This site asks an antibody to cover exposed hydrophobic side chains on helices while also satisfying the charged groups around them, including an acidic pair and an arginine-rich C-terminal tail. It belongs to YurZ, an alkylhydroperoxidase/carboxymuconolactone decarboxylase family protein from Actinomycetes, and the binder is an antibody Fv.

Target sequence: MSVDDAVAALLESVLPGEAPLAETLMRMHSDVQARSGLDDRTYLLVRIAALVAVDAPASSYVVNLTVADELGITADDVRGVLIALAPLVGSARAFSGAEKALSALATARRL

Starting design: VH: EVKLVESGGGLVKPGGSLKLSCTASGITISKSIMSWVRQIPEKRLEWVASIDTEEEIYYPDSVKGRFTISRDNVRNILYLQMSSLRSEDTALYYCARGIMLSYWGQGTLVTVSS VL: DIVMTQAAFSNPVTLGTSASISCRSTKSLLDKDGVFRLYWYLQKPGQSPQLLIYQLAFRFSGVPDRFSSSGSGTDFTLRISRVEAEDVGVYYCAQAGERPITFGGGTKLEIK

In silico complex, binder last:
Amino acid sequence: MSVDDAVAALLESVLPGEAPLAETLMRMHSDVQARSGLDDRTYLLVRIAALVAVDAPASSYVVNLTVADELGITADDVRGVLIALAPLVGSARAFSGAEKALSALATARRL
Amino acid sequence: EVKLVESGGGLVKPGGSLKLSCTASGITISKSIMSWVRQIPEKRLEWVASIDTEEEIYYPDSVKGRFTISRDNVRNILYLQMSSLRSEDTALYYCARGIMLSYWGQGTLVTVSS
Amino acid sequence: DIVMTQAAFSNPVTLGTSASISCRSTKSLLDKDGVFRLYWYLQKPGQSPQLLIYQLAFRFSGVPDRFSSSGSGTDFTLRISRVEAEDVGVYYCAQAGERPITFGGGTKLEIK
């Protein structure tokens, strides 16, 4: 089973009525954003920084960057976050995060 | 606040031409995918054209070769040039913002009738 | 082209109760990146469509939490808990997994 198959299996767990974990996580995203007091753009940039810091899997970047086109988040914005993080997380982790974040941004904008 | 306002609709005979405009405020249209979607009088929605942030342009077969999407990034206006119009092109034409079509204008009516 | 199918009418509902609207696609909408390219729109009487749900299950900004959406592969459901009078209109599903972008025929929600 590939990583893609594992991701598909996780997403299938959101089937009606039987997958409360994925539905709960989606509701938590919406509630947290509303309660944070951060504007939408700042909120997303903070989340990108956190994903890099914890060395998140590529699928987590894809899920979090789904609204990047809506918010006008550019590759330059992502690069700026990574530049700001590099002294804190080290260049290797910043580079790994850059690859994942920029790939997810391209996916969010694919027509 | 994002606002999209379409204009340029009207009555035209088959084979005629019409140019629609969509004036945008609250967004910069060059930084987003922009689309035209039409609504047939029987309530059917049909995607008509898109232009992306890299100026790639997409059409369905139903309008390819007859319609041209373009934009003026300085004036923040999206256009749809329609030619060789047919009766089945009669619809309310909306402009819409983003890959998820998150904001729509009020639409401008195009009627193609002899 | 991917065909999106909806029933033209839902069963009329009583205010404050739940409603469900179904949508079916002729092809799976799960792409290789694990993203469902499924969207829900509401068109209230006399208005243009408005986005409710994007990418299967995410509520758009400003949409009340009584709207939810779920599904798998080719079968999708929009649920509205505690239906209010302002929910009246036509609900469209749409796919953007492959070109051309296609919409369902719309399901009219009616209040008894």

All structures and effects on binding here are plausible computed guesses, and none has been measured. Binder residues carry H: or L: for the heavy or light chain, numbered sequentially along each, and target residues have no prefix.

At the start, CDR-H3 meets the acidic pair, Asp69 and Glu70, and the heavy chain also touches the tail, Arg109 to Leu111. The light chain lies against Met26, Thr66 and Val67 and reaches Arg110. Each candidate is built on the reference, the best design so far, and compared with it.

## Candidate 1

If H:M100F, L:D33Y and L:A57F are made, binding is predicted to be better. H:Phe100 in CDR-H3 rests on Val67 and Glu70, which methionine only grazed. In CDR-L1, L:Tyr33 trades aspartate's contacts with Thr107 and Arg110 for packing on Ser59 and Val62. In CDR-L2, L:Phe57 extends alanine's Met26 contact to Arg27, and its backbone hydrogen-bonds to Ser30. The pose shifts, bringing L:Phe36 against Glu23. Broader aromatic coverage of the helices plausibly outweighs the lost salt bridge to Arg110, and all three mutations enter the reference.

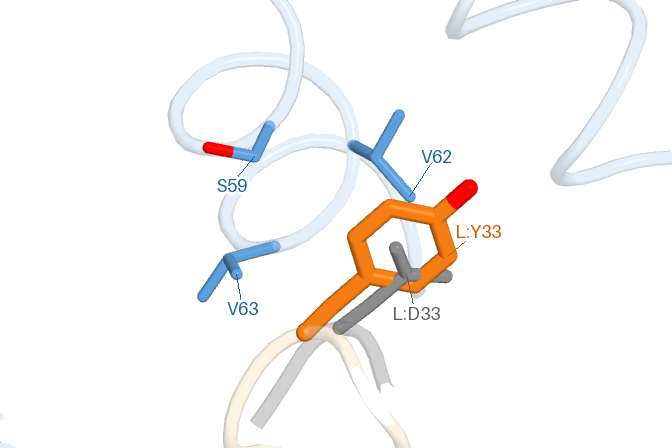
L:D33Y near Ser59, Val62 and Val63, with the old binder laid onto the new pose, the old side chain gray, the new one orange and target residues blue. These views use one predicted model apiece and draw its polar contacts as dashes; a bond that most other predictions lack is treated as absent in the text.

## Candidate 2

The predicted outcome of H:R97T with L:F58Y is a large loss of engagement. No reliable pose emerges, so only the old contacts offer clues. H:Arg97 in CDR-H3 forms a salt bridge with Glu70 and hydrogen-bonds to the backbone of the acidic pair, and threonine lacks its charge and reach. Tyrosine adds a hydroxyl to a CDR-L2 ring that lies on Met26, His29 and Ser30. Either could be responsible.

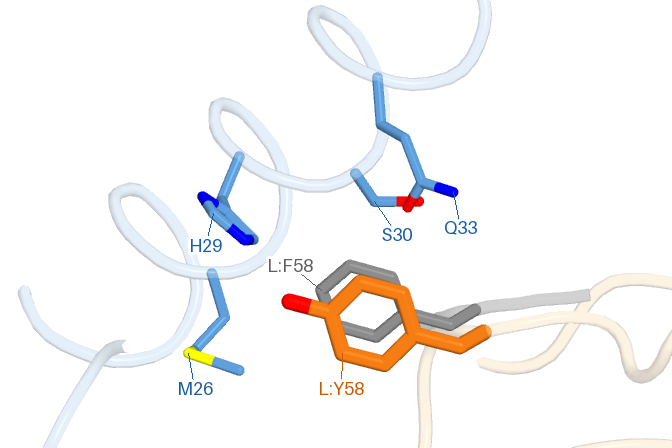
L:F58Y with Met26, His29, Ser30 and Gln33.

## Candidate 3

Our model suggests that H:I99M, L:F57Y and L:F58W together hinder recognition. H:Met99 in CDR-H3 adds contact with Glu70 and Leu111, and L:Tyr57 adds a hydrogen bond to Glu23. L:Trp58 reaches Gln33 and Tyr43 but leaves Met26, while L:Arg99 stops packing on Leu111. The contacts mostly look richer and do not explain the decline.

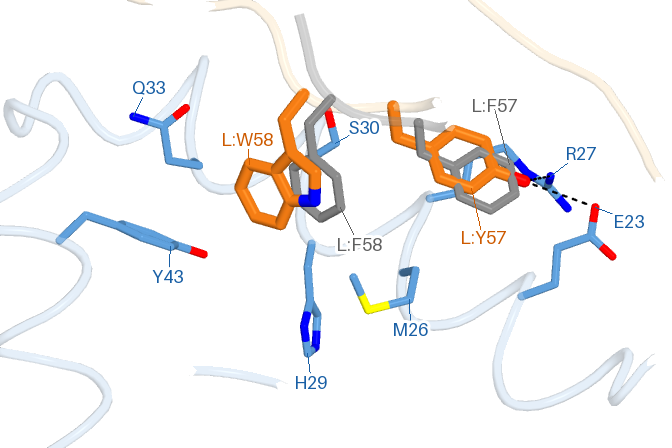
L:F57Y and L:F58W among Glu23, Met26, Arg27, His29, Ser30, Gln33 and Tyr43.

## Candidate 4

For L:F58N with L:R99F, the computed verdict is destabilizing for binding. The small, polar L:Asn58 only skims the surface that phenylalanine covered. L:Phe99 in CDR-L3 still touches Leu111 but cannot make arginine's hydrogen bond to its backbone, and L:Phe36 leaves Glu23. The lost ring at L:58 is a reasonable suspect, though it is not tested alone.

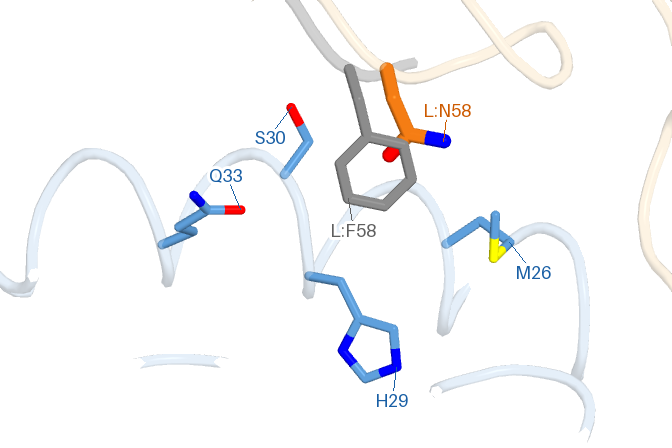
L:F58N beside Met26, His29, Ser30 and Gln33.

## Candidate 5

In silico, the affinity of the H:S50V, H:R97F and L:Y33W candidate declines relative to the reference. H:Val50 in CDR-H2 closes on Leu111, and L:Trp33 covers the same residues as tyrosine. H:Phe97, however, gives up arginine's salt bridge and hydrogen bonds, and the H:Ile99 backbone lets go of Asp69. H:Tyr58 and L:Arg99 also lose interactions with Leu111. A nonpolar ring probably serves the acidic pair poorly.

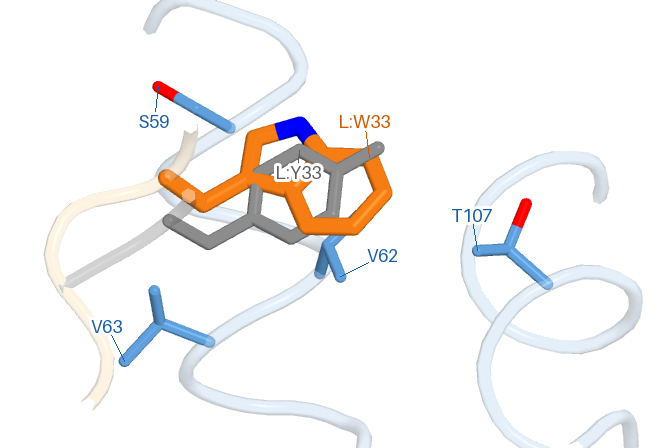
L:Y33W with Ser59, Val62, Val63 and Thr107.

## Candidate 6

If H:R97I, L:F57Q and L:F58Y are made, binding is expected to be much poorer. The complex cannot be placed with confidence. Isoleucine removes the positive charge facing Glu70, glutamine removes the ring over Met26 and Arg27, and tyrosine alters the ring next to it. With both chains disturbed, the cause stays open.

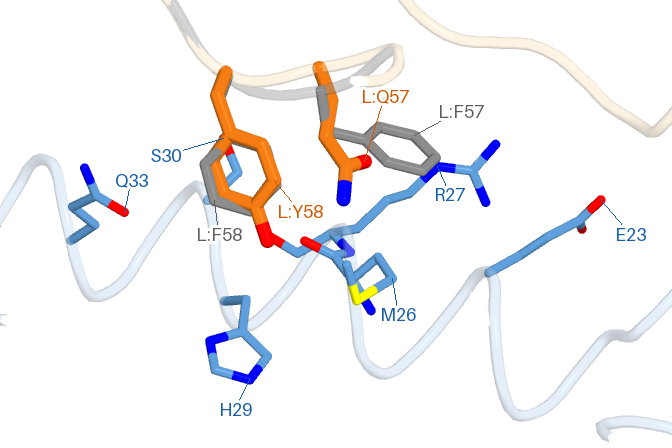
L:F57Q and L:F58Y, laid onto the earlier design's pose, near Glu23, Met26, Arg27, His29, Ser30 and Gln33.

## Candidate 7

The modelled outcome of H:E54Q, H:S102N and L:F36N is a severe loss, with no dependable pose. In the reference, H:Glu54 in CDR-H2 hardly meets Arg110, whereas H:Ser102 in CDR-H3 hydrogen-bonds to Glu70 and L:Phe36 in CDR-L1 lies on Glu23. Asparagine may be too long to replace the serine and too small to replace the ring.

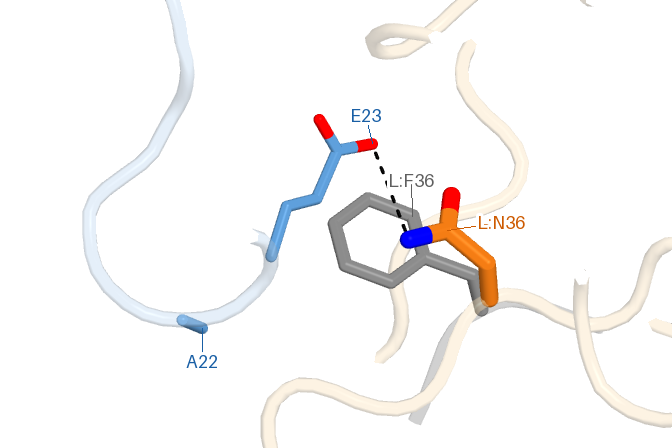
L:F36N next to Ala22 and Glu23.

## Candidate 8

Our model suggests that L:V35L with L:R99L enhances recognition. The longer L:Leu35 in CDR-L1 keeps Val63 and reaches Thr66, and its neighbour L:Phe36 gains Met26. L:Leu99 largely withdraws from Leu111, so arginine's hydrogen bond there appears dispensable. Fuller hydrophobic packing by CDR-L1 may account for the gain, and both mutations are carried forward.

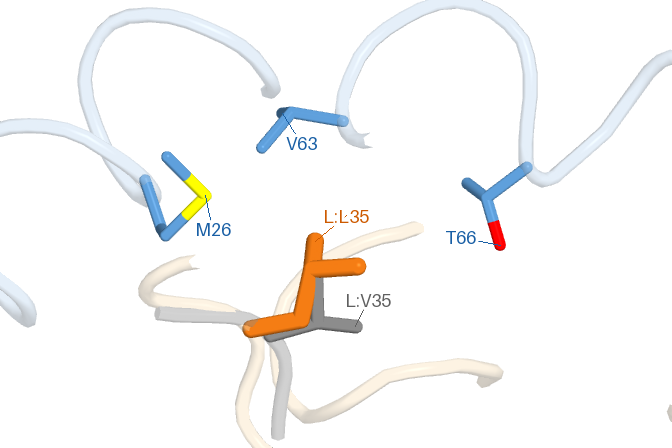
L:V35L with Met26, Val63 and Thr66.

## Candidate 9

For H:I33A with H:F100I, the computed verdict is strongly destabilizing for binding. H:Ile33 in CDR-H1 supports the tail from Arg109 to Leu111, and alanine loses that contact. H:Ile100 keeps Glu70 but not Val67. The pose shifts, and despite new hydrogen bonds elsewhere, Glu70 loses its salt bridge to H:Arg97 and its bond to H:Ser102. Shrinking both side chains probably leaves the heavy chain poorly seated.

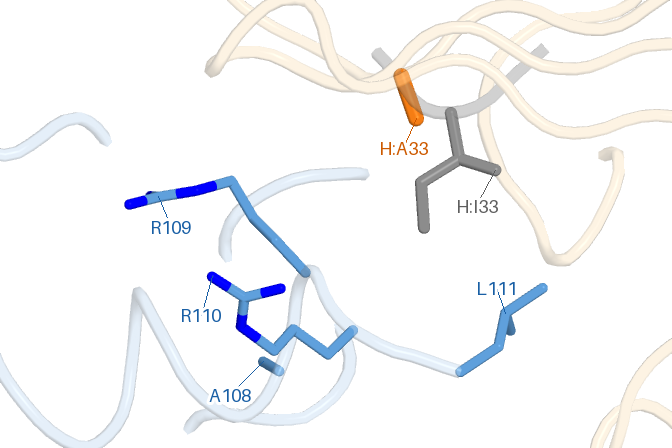
H:I33A beside Ala108, Arg109, Arg110 and Leu111.

## Candidate 10

In silico, the affinity of the H:I33V, H:Y58A and H:I99N candidate improves over the reference. H:Asn99 hydrogen-bonds to the backbone of Ala108 and Arg110, which isoleucine's side chain cannot do, and its own backbone bonds to Glu70. H:Val33 keeps Arg109 and Arg110, but both it and H:Ala58 in CDR-H2 retreat from Leu111. H:Ser50 and H:Asp52 take over there, the latter also forming a salt bridge with Arg110.

Smaller side chains may let the tail settle against polar partners. The prediction improves even though H:Arg97 loses its Glu70 salt bridge and CDR-L1 loses its contacts with Thr66 and Met26. All three mutations join the reference.

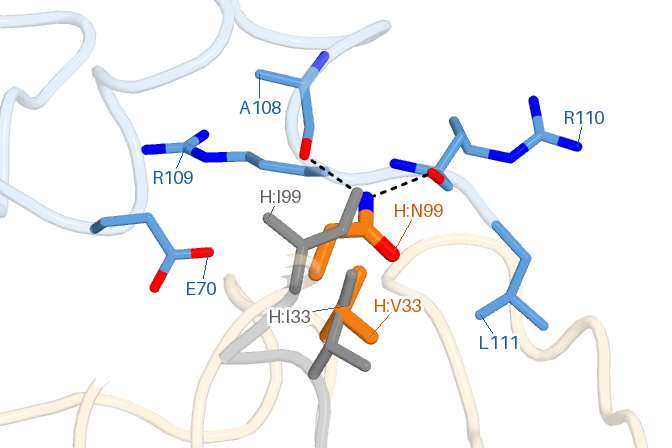
H:I33V and H:I99N with Glu70, Ala108, Arg109, Arg110 and Leu111.

## Candidate 11

If H:K31D, H:E55G and H:E56N are made, binding is likely to be comparable in the model. H:31 in CDR-H1 bonds to Arg109 through its backbone, which survives the charge reversal, and H:55 has no lasting contact either way. Arg110 loses salt bridges to H:Glu56 and H:Asp52 but gains one to H:Glu54, suggesting that the acids of CDR-H2 can stand in for each other. The reference is unchanged.

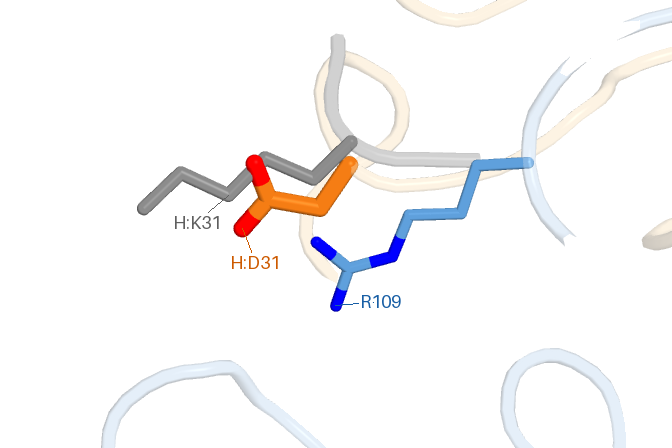
H:K31D next to Arg109.

## Candidate 12

The predicted outcome of H:K31D with H:T53I is essentially no change. H:Ile53 in CDR-H2 loses threonine's side-chain hydrogen bond to the Arg109 backbone but adds packing on Ala106, perhaps an even trade. Both positions keep their backbone bonds to Arg109, and H:Glu54 again replaces H:Asp52 at Arg110. Neither mutation is retained.

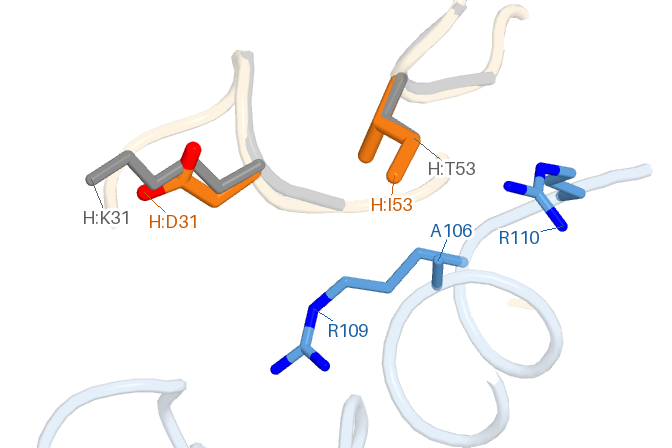
H:T53I and H:K31D with Ala106, Arg109 and Arg110.

## Candidate 13

Our model suggests that H:V33I, L:G34L and L:F58N greatly hinder recognition. H:Ile33 regains Leu111, but H:Asn99 loses its bonds to Glu70 and Arg110, and H:Phe100 its backbone bond to Glu70. The extra bulk may displace the tail, and the return of the H:Arg97 salt bridge to Glu70 does not compensate. L:Asn58 abandons His29 and Ser30, another plausible cost, while L:Leu34 in CDR-L1 finds no steady partner.

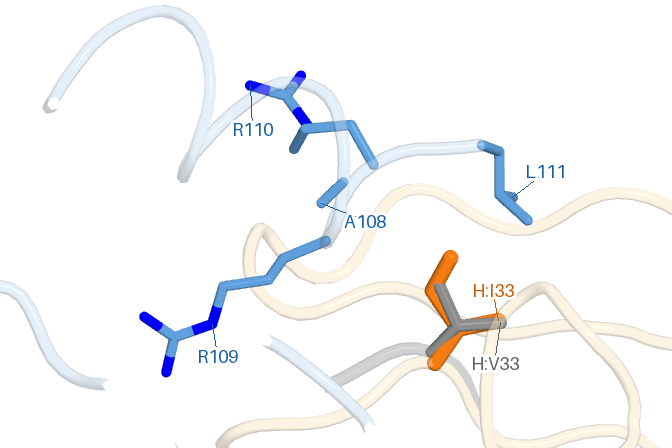
H:V33I against Ala108, Arg109, Arg110 and Leu111.

## Candidate 14

For H:K31D, H:T53I and H:L101M, the computed verdict is neutral for binding. The first two behave as in candidate 12, preserving their backbone bonds to Arg109. The added mutation lies in CDR-H3, where leucine and methionine alike only brush Glu70, which may explain why it makes no evident difference. The reference stands.

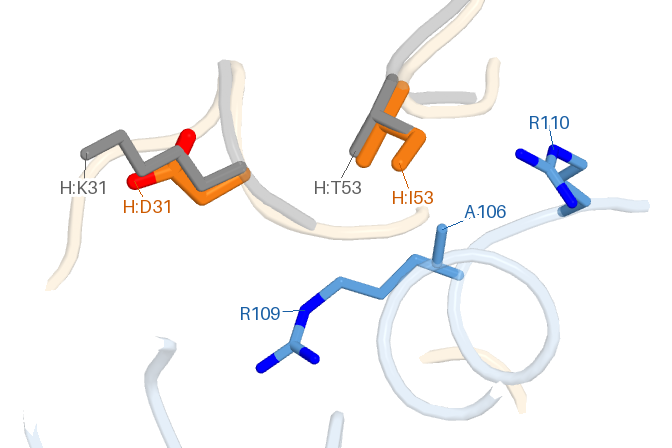
H:T53I and H:K31D near Ala106, Arg109 and Arg110.

## Candidate 15

In silico, the affinity of the H:G98E, L:Y33G and L:F58Y candidate falls far below that of the reference, and no credible pose is found. Glutamate puts bulk and negative charge in CDR-H3 beside Asp69 and Glu70, where repulsion is likely. Glycine removes the ring covering Val62 and Val63. Either could suffice, so the effect of tyrosine at L:58, facing His29 and Ser30, remains uncertain.

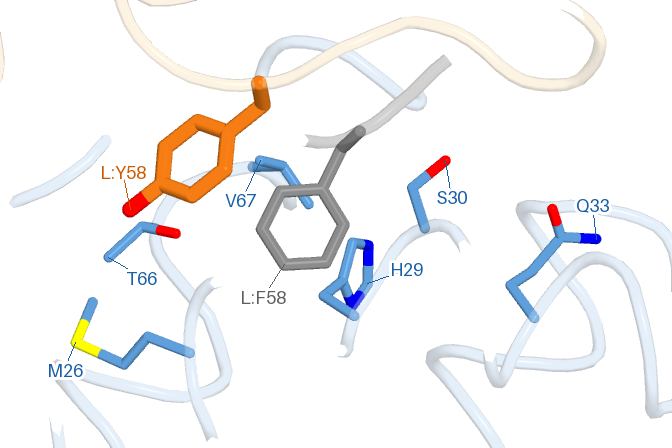
L:F58Y with Met26, His29, Ser30, Gln33, Thr66 and Val67.

## Candidate 16

If H:T53Y and H:F100N are made, binding is predicted to be much poorer. H:Tyr53 loses threonine's side-chain hydrogen bond but keeps the backbone bond to Arg109 and spreads onto Ala106 and Arg110. H:Asn100 scarcely reaches the target, where phenylalanine covered Thr66, Val67 and Glu70, and L:Phe36 slips off Glu23. Since isoleucine is tolerated at H:53, the missing ring at H:100 is the likelier cause.

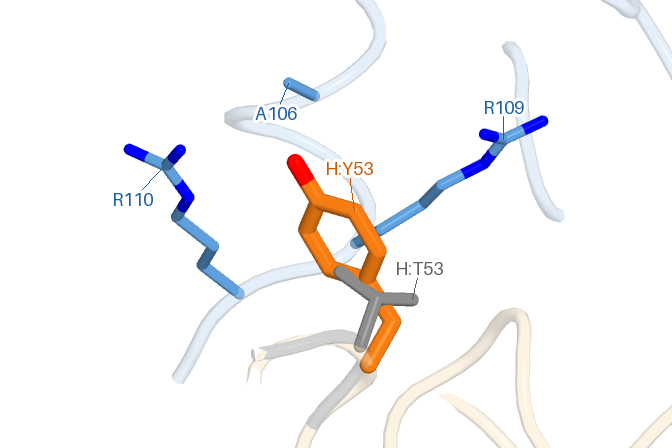
H:T53Y with Ala106, Arg109 and Arg110.

## Candidate 17

The modelled outcome of H:K31N, H:T53V and L:G34L is no appreciable change. H:Asn31 and H:Val53 keep their backbone bonds to Arg109, so threonine's hydroxyl again seems optional. L:Leu34 gains contact with Ala22, which glycine only grazed, while L:Phe60 leaves Glu70. Tolerance of this leucine points toward the other mutations as the problem in candidate 13. The reference is kept.

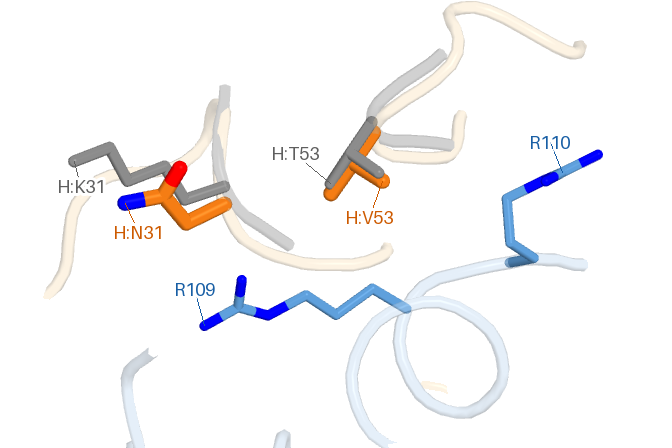
H:T53V and H:K31N beside Arg109 and Arg110.

## What the target wants

The best design is candidate 10, which has a confidently modelled interface and is predicted to bind far better than the start. It carries H:I33V, H:Y58A, H:I99N, H:M100F, L:D33Y, L:V35L, L:A57F and L:R99L.

Final design: VH: EVKLVESGGGLVKPGGSLKLSCTASGITISKSVMSWVRQIPEKRLEWVASIDTEEEIAYPDSVKGRFTISRDNVRNILYLQMSSLRSEDTALYYCARGNFLSYWGQGTLVTVSS VL: DIVMTQAAFSNPVTLGTSASISCRSTKSLLDKYGLFRLYWYLQKPGQSPQLLIYQLFFRFSGVPDRFSSSGSGTDFTLRISRVEAEDVGVYYCAQAGELPITFGGGTKLEIK

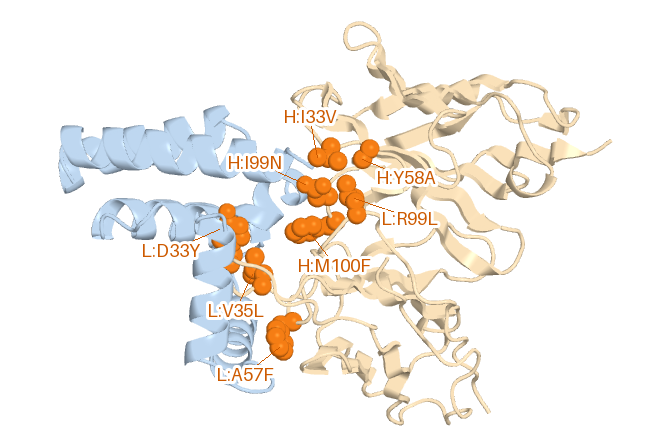
The whole final complex, with the target pale blue, the binder pale orange and side chains that differ from the start as orange spheres.

Because mutations are tested in groups, preferences at single positions are inferences. On the helices, the predictions favor broad hydrophobic side chains: H:Phe100 over Thr66, Val67 and Glu70, L:Tyr33 and L:Leu35 over the Val62 and Val63 patch, and phenylalanines at L:36, L:57 and L:58 along Ala22 to Ser30. At the acidic pair they favor a cation and hydrogen-bond donors, supplied by H:Arg97, whose salt bridge is now with Asp69, and H:Ser102.

At the tail they favor a medium-sized valine at H:33, little bulk at H:58, asparagine at H:99 to bond with the target's backbone, and acids in CDR-H2 for Arg110. H:31 and H:53 hold Arg109 through their backbones and accept several side chains.

The predictions argue against shrinking the interface rings, replacing H:Arg97 or putting an acid beside Asp69 and Glu70. They also give no support to larger rings in CDR-L2, where every candidate that alters L:Phe58 fares worse.